Designing a minibinder for a Leptospira thioredoxin-like protein

How does a small helical protein grip a surface that is partly oily and partly charged? This site on a thioredoxin-like fold domain-containing protein from Leptospira mixes leucines, isoleucines and valines with acidic and basic side chains. A binder has to cover the hydrocarbon without stranding charges or backbone groups away from water. Every structure and outcome here comes from computation, and none from a laboratory measurement.

Target sequence, possibly one domain of the protein: MIKRKIQLSWKNVSLFSLSLIGTSWLGFSVWNYWNNMKIDPWKRSADSPARILAEKNGKLILFLIEPETCFDCKEIRIVLEDLPELKNRFVFDSIGEKEDPTRYEAISLDDRYSEELEALANGRGAWGVKNVSDEILFLKKGVPGIKEGTILLELAEKNRFRSKEEESLKQP

Starting binder: MSKKEILEFQLKYTLSELKELGFNEEELKEFAKEFDSLIKKYGYNPEVFPYFQRYVLRFVFKRAQ

Folding the sequences together gives this model.
């Protein structure tokens, strides 16, 4: 004598199915929302005041990536941000996890920069040079040394020479 | 290594890099004097090194002009 749970089973199956559909739809919606919150490269490029200024003046971008907890970012800024010679040749851009988490999350580095990615994960700053097309020309971790300074000069001179060559081609 | 030992190593390494770039012994002595001045002002504080690097890089950039 098993009272058929068909009515209860049928109602329970219907309620369970609606719950699964609702839970799955909610989970899918949350996952889509998370994915859509990432800044696409187009919006990131268009919204950067440093990129606009760099494009206007034909300069490269000197950027600093700052994790939220950064042990050496202050020291890196002391060297990079306050040198007049760098201000004349580069546009400085700071990408802080705290100040701009969307831009920070959108940073994409290939396997060449595995040491810099590890440094960022461990609370160290990374900095480098990119052009207005978002192509990274140089990336390093930690406080800039003399060798990094000479690389910055070389990149600045190559960029200035390229601009002069392009102007010369307009007037054969 | 102590903070002092770290900073003294950083000085030695930086001076060797400057020598490779062609800075003479008189110029290297002037850079060492600036490092000592920063030590006197701030003590053996890790922030001495970035201030020293900023100072040195100014002259590296001027020389490359």

The binder has 65 residues, so any higher number belongs to the target. Its first helix lies against target I146, while its third runs from target K74 and E75, past I78 and L83, to L153. Each mutant is built from and compared with the template, the best design so far.

1. Problem: Binder F61, in the third helix, rests on target L83, E85, L86, G149 and L153. What does F61→R do? Solution: It ranks far worse, and no reliable complex emerges. Arginine could in principle pair with E85, but it probably trades a broad ring for a charge poorly suited to the surrounding leucines.

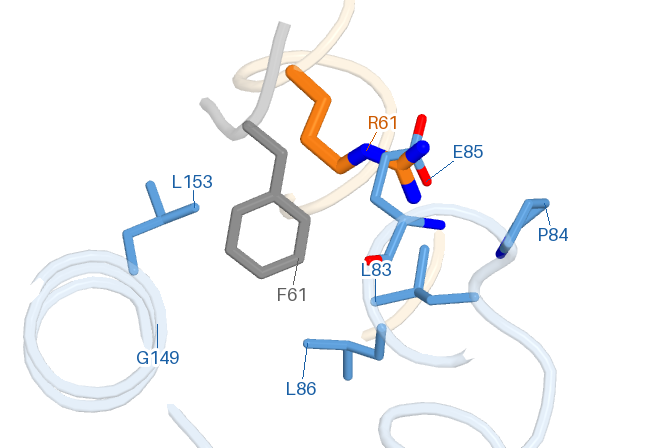
F61→R overlaid on the template's pose near target L83, E85, L86 and L153, with the old side chain gray, the new one orange and target residues blue, as in all close-ups. Dashes in these pictures mark polar contacts in a single prediction; the text counts only contacts that most of the models share.

2. Problem: Binder P50 sits early in the third helix, against target E75 and I78. How does P50→A fare? Solution: It is a predicted gain and becomes the template. Alanine keeps both contacts, and binder E47 now packs against its salt-bridge partner, target K74. Alanine may suit the helix better while remaining small enough for the spot.

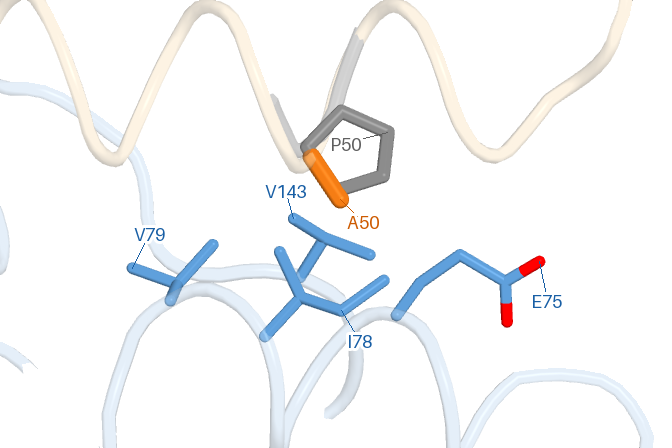
P50→A beside target E75, I78, V79 and V143.

3. Problem: What if E47→Q and F61→R are made together, at opposite ends of the third helix? Solution: The predicted loss is large, with no dependable placement of the binder. Glutamine lacks the charge that paired with target K74, and the ring on the leucines is gone. Since F61→R was damaging alone, we cannot judge E47→Q here.

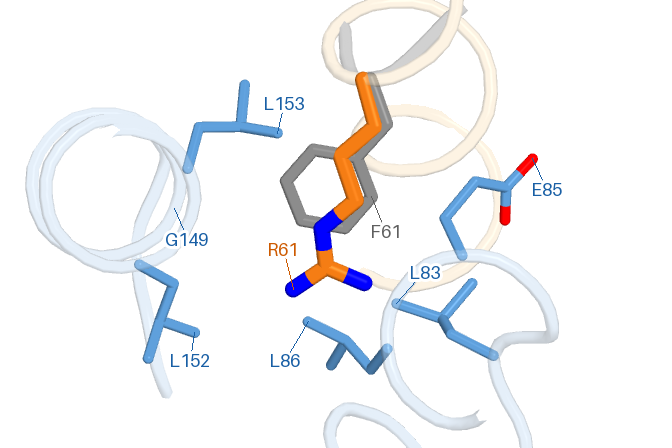
F61→R, from the double mutant, overlaid on the template's pose near target L83, E85, L86 and L153.

4. Problem: What follows from F61→Y, which adds a hydroxyl to the ring? Solution: This mutant ranks far worse. Phenylalanine lay against target E85, L86, G149 and L153, whereas the tyrosine version finds no convincing pose. A hydroxyl can be costly to bury without a partner, but there are no new contacts to show whether that happens.

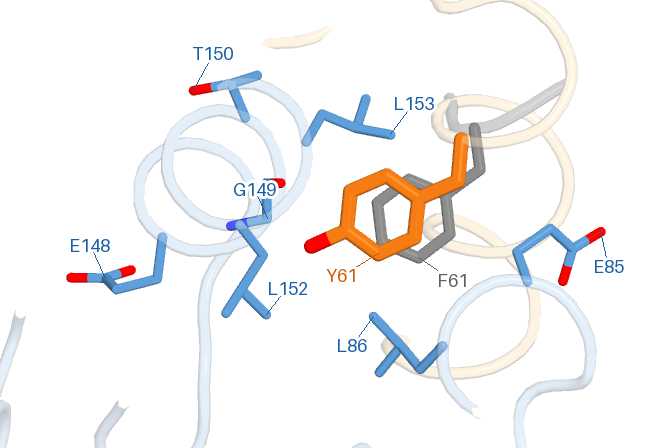
F61→Y overlaid on the template's pose near target E85, L86, G149 and L153.

5. Problem: Binder T14, in the first helix, touches target I146. What is the effect of T14→H? Solution: It is predicted to weaken binding greatly. Histidine still reaches I146, but binder E17, F49 and L57 lose target I146, V143 and L83, respectively. New contacts with target G145, G149 and E85 do not compensate. The larger ring may push the binder out of register.

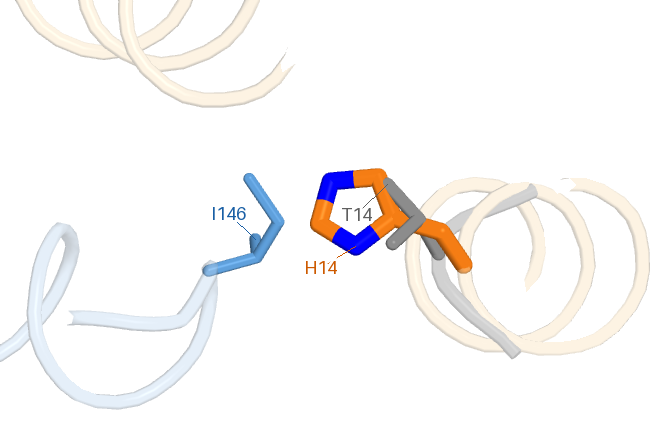
T14→H next to target I146.

6. Problem: Binder L57, midway along the third helix, lies on target L83 and I146. Where does L57→M rank? Solution: It ranks about level, and the template stays. Methionine keeps L83 and exchanges I146 for V79, P144 and G149, while binder R58 gains a salt bridge to target E85. Either hydrophobic side chain seems able to fill this space.

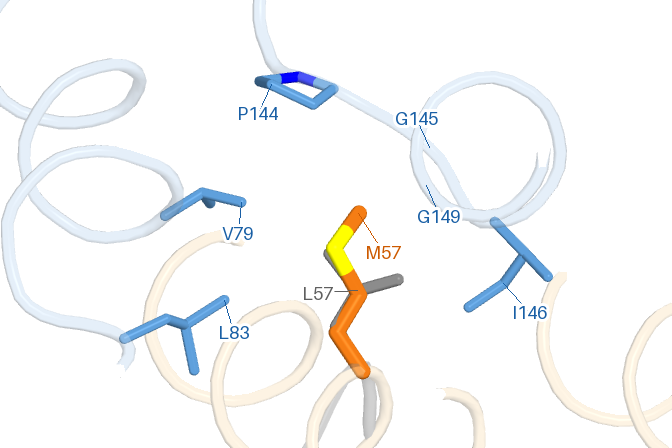
L57→M among target V79, L83, P144, I146 and G149.

7. Problem: How does the binder respond to F61→L, hydrophobic but not aromatic? Solution: The mutation is predicted to be very damaging. Leucine retains target E85, L86 and L153 but misses G149, and binder L57 loses target L83 and I146, although binder L21 gains I146. A flat ring may be needed to lie over the glycine and keep the helix seated.

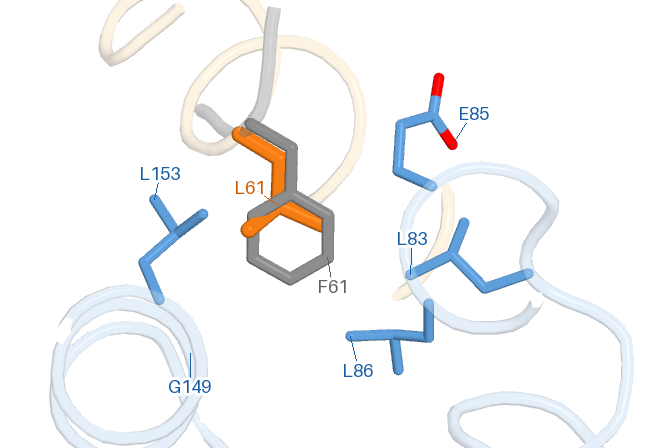
F61→L near target L83, E85, L86, G149 and L153.

8. Problem: Binder A64, near the end of the third helix, grazes target L153. What comes of A64→M? Solution: It is predicted to be tolerated, without displacing the template. Methionine reaches target T150, binder Q65 meets L153, and binder R54 forms a salt bridge with D82. These additions bring no clear benefit, perhaps because the longer side chain stays exposed at the rim.

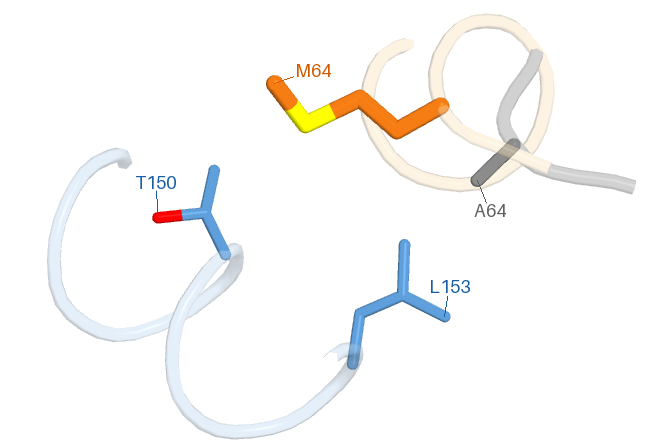
A64→M beside target T150 and L153.

9. Problem: Binder A50 faces target E75 and I78. What happens with A50→I? Solution: A large predicted loss follows, and the complex no longer takes a well-defined form. Isoleucine offers more hydrocarbon to I78, but its branched bulk probably does not fit where alanine and the compact proline did.

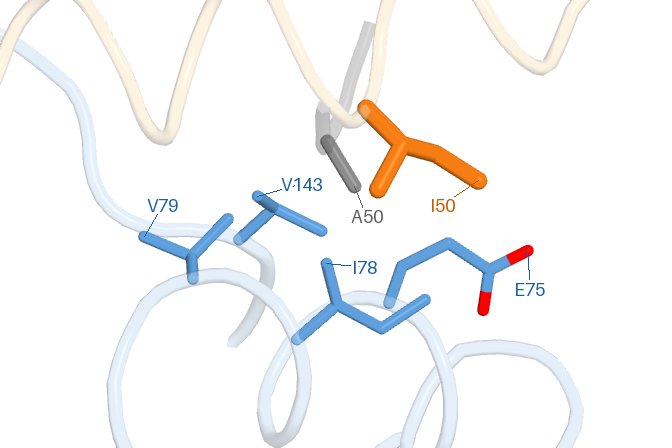
A50→I near target E75, I78, V79 and V143.

10. Problem: Binder M1 is in the loop at the start of the chain. What does M1→P do? Solution: It ranks better and is carried forward as the template. Neither residue makes lasting contact with the target. Elsewhere, binder R54 and R58 gain salt bridges to target D82 and E85, but each bridge has also appeared in a mutant that ranked level, so the contacts leave this gain unexplained.

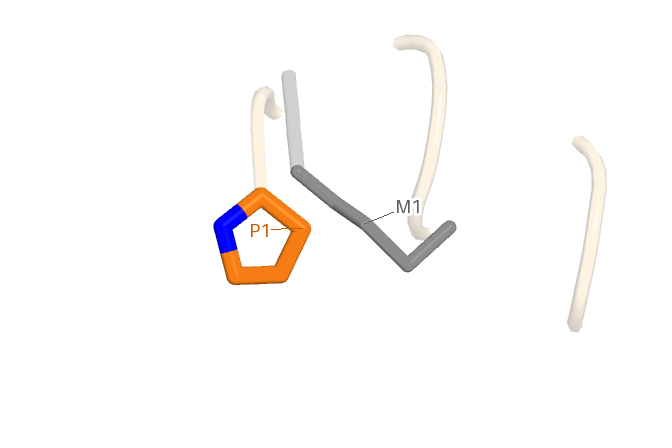
M1→P, with no target residue near enough to be drawn.

11. Problem: What is the result of placing an acid on the third helix with F61→E? Solution: Binding is predicted to weaken sharply, and no trustworthy pose remains. The ring covered target L83, L86, G149 and L153. Glutamate would presumably have to shed water among those residues while facing the like charge of target E85.

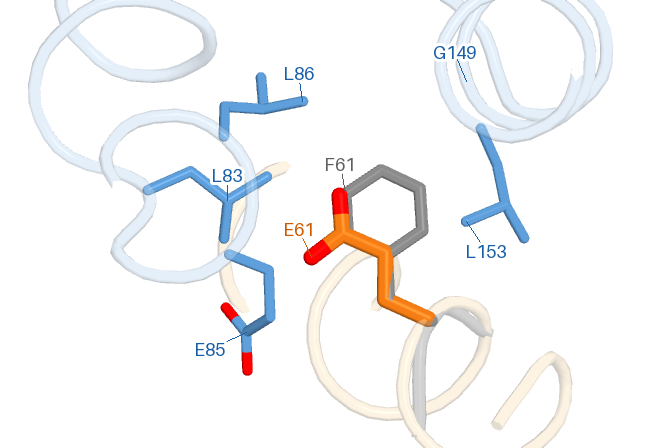
F61→E overlaid on the template's pose near target L83, E85, L86 and L153.

12. Problem: Binder R58, in the third helix, packs against target L83 and E85 and pairs with the latter's charge. How does R58→K compare? Solution: The ranking hardly moves, so arginine stays. Lysine only brushes the two residues and forms no salt bridge. That particular bridge seems dispensable, at least while a positive charge remains nearby.

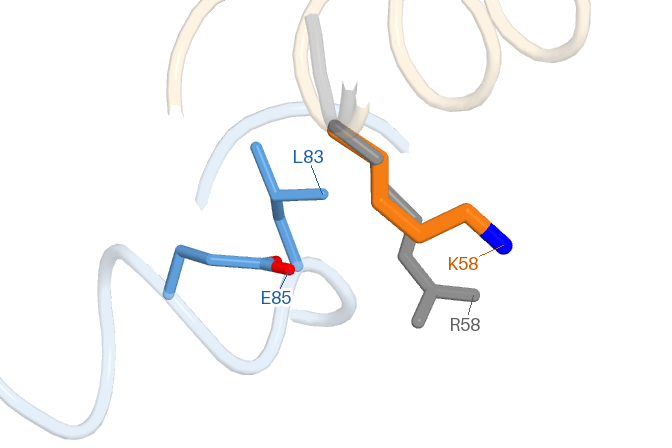
R58→K beside target L83 and E85.

13. Problem: Two rings in the third helix acquire hydroxyls with F49→Y and F61→Y. How does the pair fare? Solution: It is predicted to be advantageous and becomes the template. Y49 keeps the contact with target V143. Y61 keeps all of phenylalanine's partners and adds a hydrogen bond to the backbone of target G149, which binder L57 now touches too. That bond plausibly helps, yet F61→Y ranked far worse in mutant 4, which lacked both P1 and Y49. Its value appears to depend on context, and neither tyrosine can take sole credit.

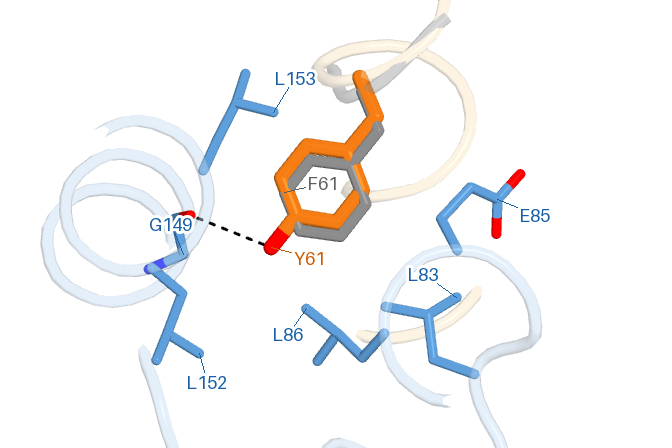
F61→Y, from the double mutant, near target L83, E85, L86, G149 and L153.

14. Problem: What do A50→R and V56→Y do together in the third helix? Solution: They rank far worse, leaving the binder's position uncertain. Alanine sat against target E75 and I78, and valine against target I146. Both replacements are much larger, so crowding may outweigh any attraction between arginine and E75, but we cannot divide the blame.

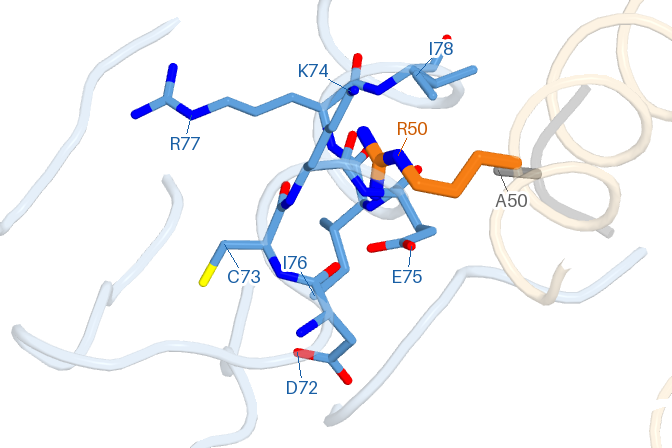
A50→R, from the double mutant, overlaid on the template's pose near target K74, E75 and I78.

15. Problem: Binder L18, in the first helix, now only skims target I146. What follows from L18→Y? Solution: The result is a heavy predicted loss. Tyrosine does pack against I146, as do binder F23 and V60, but binder T14 and E17 lose that residue, and E17 also loses its hydrogen bond to the backbone of target K147. The ring seems to lever the first helix out of place.

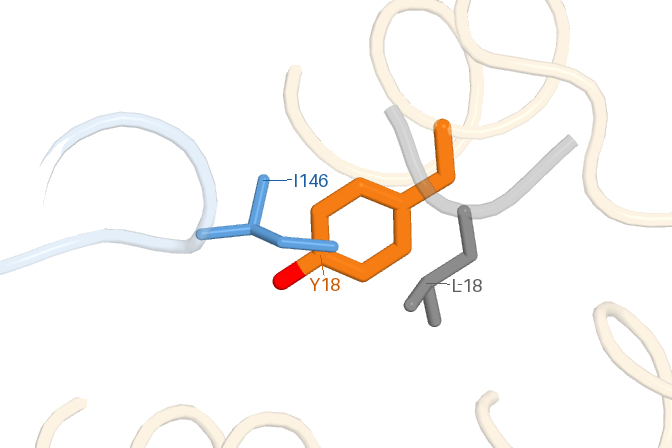
L18→Y next to target I146.

16. Problem: With both tyrosines present, what does R58→K do? Solution: It is predicted to be tolerated, and the template is unchanged. Arginine touched target L83, P84 and E85 and made a salt bridge to E85, while lysine keeps only L83. As in mutant 12, the bridge appears to contribute little.

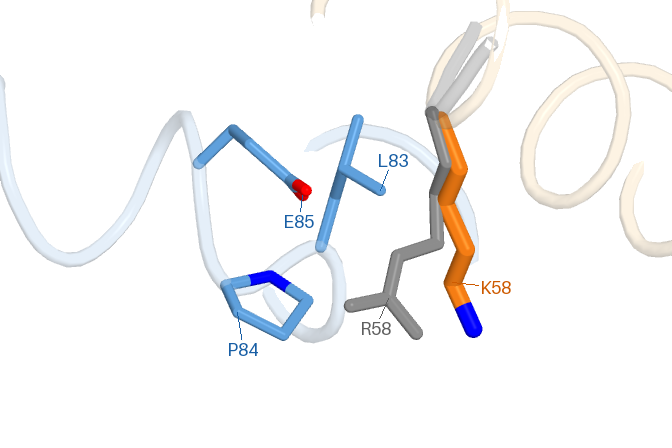
R58→K beside target L83, P84 and E85.

17. Problem: Binder Q53, in the third helix, hydrogen-bonds to the backbone of target P144. Where does Q53→F rank? Solution: It ranks far worse. The ring cannot make that bond, though it packs against target V79, L83, P144, G145 and I146. New polar contacts form through binder E17, E20 and Y49, but E47 loses target K74, salt bridge included, and E75. The added bulk probably tilts the binder away from that end of the site.

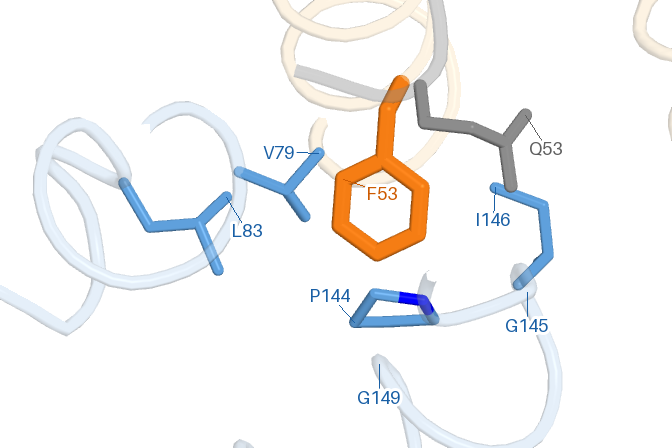
Q53→F among target V79, L83, P144, G145 and I146.

18. Problem: What is the effect of E17→M in the first helix together with Y49→R in the third? Solution: The pair is predicted to weaken binding. E17 packed on target I146 and bonded to the K147 backbone, while Y49 lay on target V143. Their replacements make only glancing contact, and binder Q53 loses its bond to target P144. The hold on this stretch of the target seems to loosen, though either mutation could be responsible.

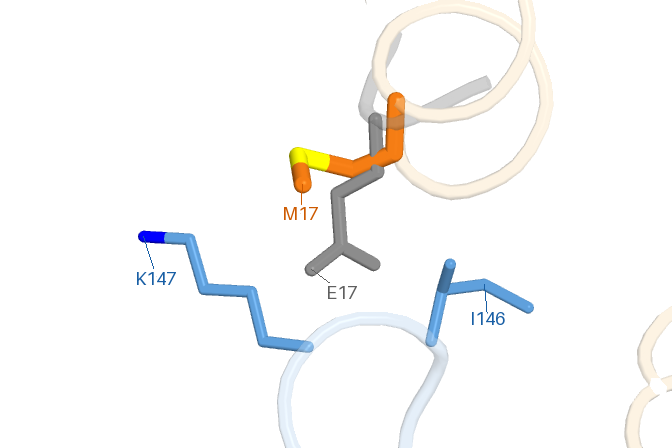
E17→M, from the double mutant, beside target I146 and K147.

19. Problem: What happens when E17→N and V60→A shorten side chains in the first and third helices? Solution: The combination is predicted to be severely damaging, and no credible pose is found. Asparagine may fall short of the target K147 backbone that glutamate reached. Valine only brushed target I146 and T150, but may also support the binder's fold. The two effects cannot be separated.

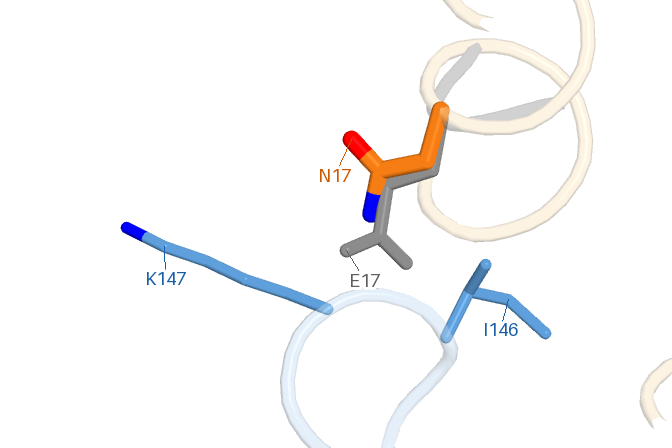
E17→N, from the double mutant, overlaid on the template's pose near target I146 and K147.

The best design overall is mutant 13, which carries M1→P, F49→Y, P50→A and F61→Y. It ranks far better than the starting binder, and its interface is predicted with confidence.

Final binder: PSKKEILEFQLKYTLSELKELGFNEEELKEFAKEFDSLIKKYGYNPEVYAYFQRYVLRFVYKRAQ

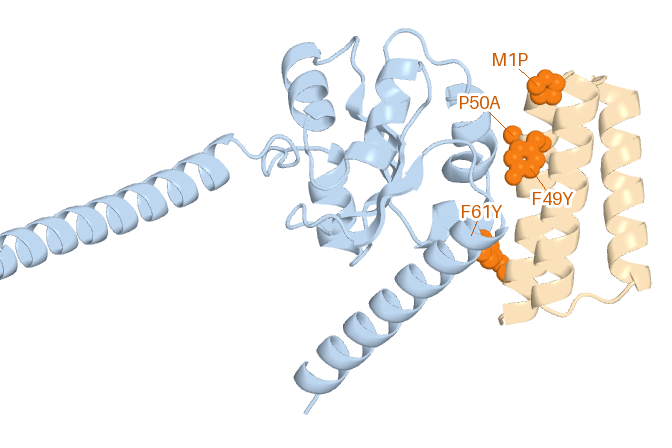
The final complex, with the target pale blue, the binder pale orange and the side chains that differ from the start shown as orange spheres.

What, then, does this target want? The predictions favor an aromatic ring at binder position 61, lying over target G149 among L83, L86 and L153. Phenylalanine serves, and tyrosine does so in the company of P1 and Y49, whereas leucine or a charge ranks far worse. They favor alanine at 50, against target E75 and I78, and leucine or methionine at 57, against L83. The best design also covers target V143 with Y49, I78 with Y51, and I146 with T14, E17 and V56.

Around this core, the favored design keeps polar side chains that reach the target's backbone, Q53 to P144 and E17 to K147, although position 17 was never changed alone. Binder E47, R54 and R58 complement target K74, D82 and E85, and lysine does about as well at 58. The predictions argue against larger rings at 14, 18 and 53 and against bulk at 50: new contacts count for little when the existing fit is disturbed.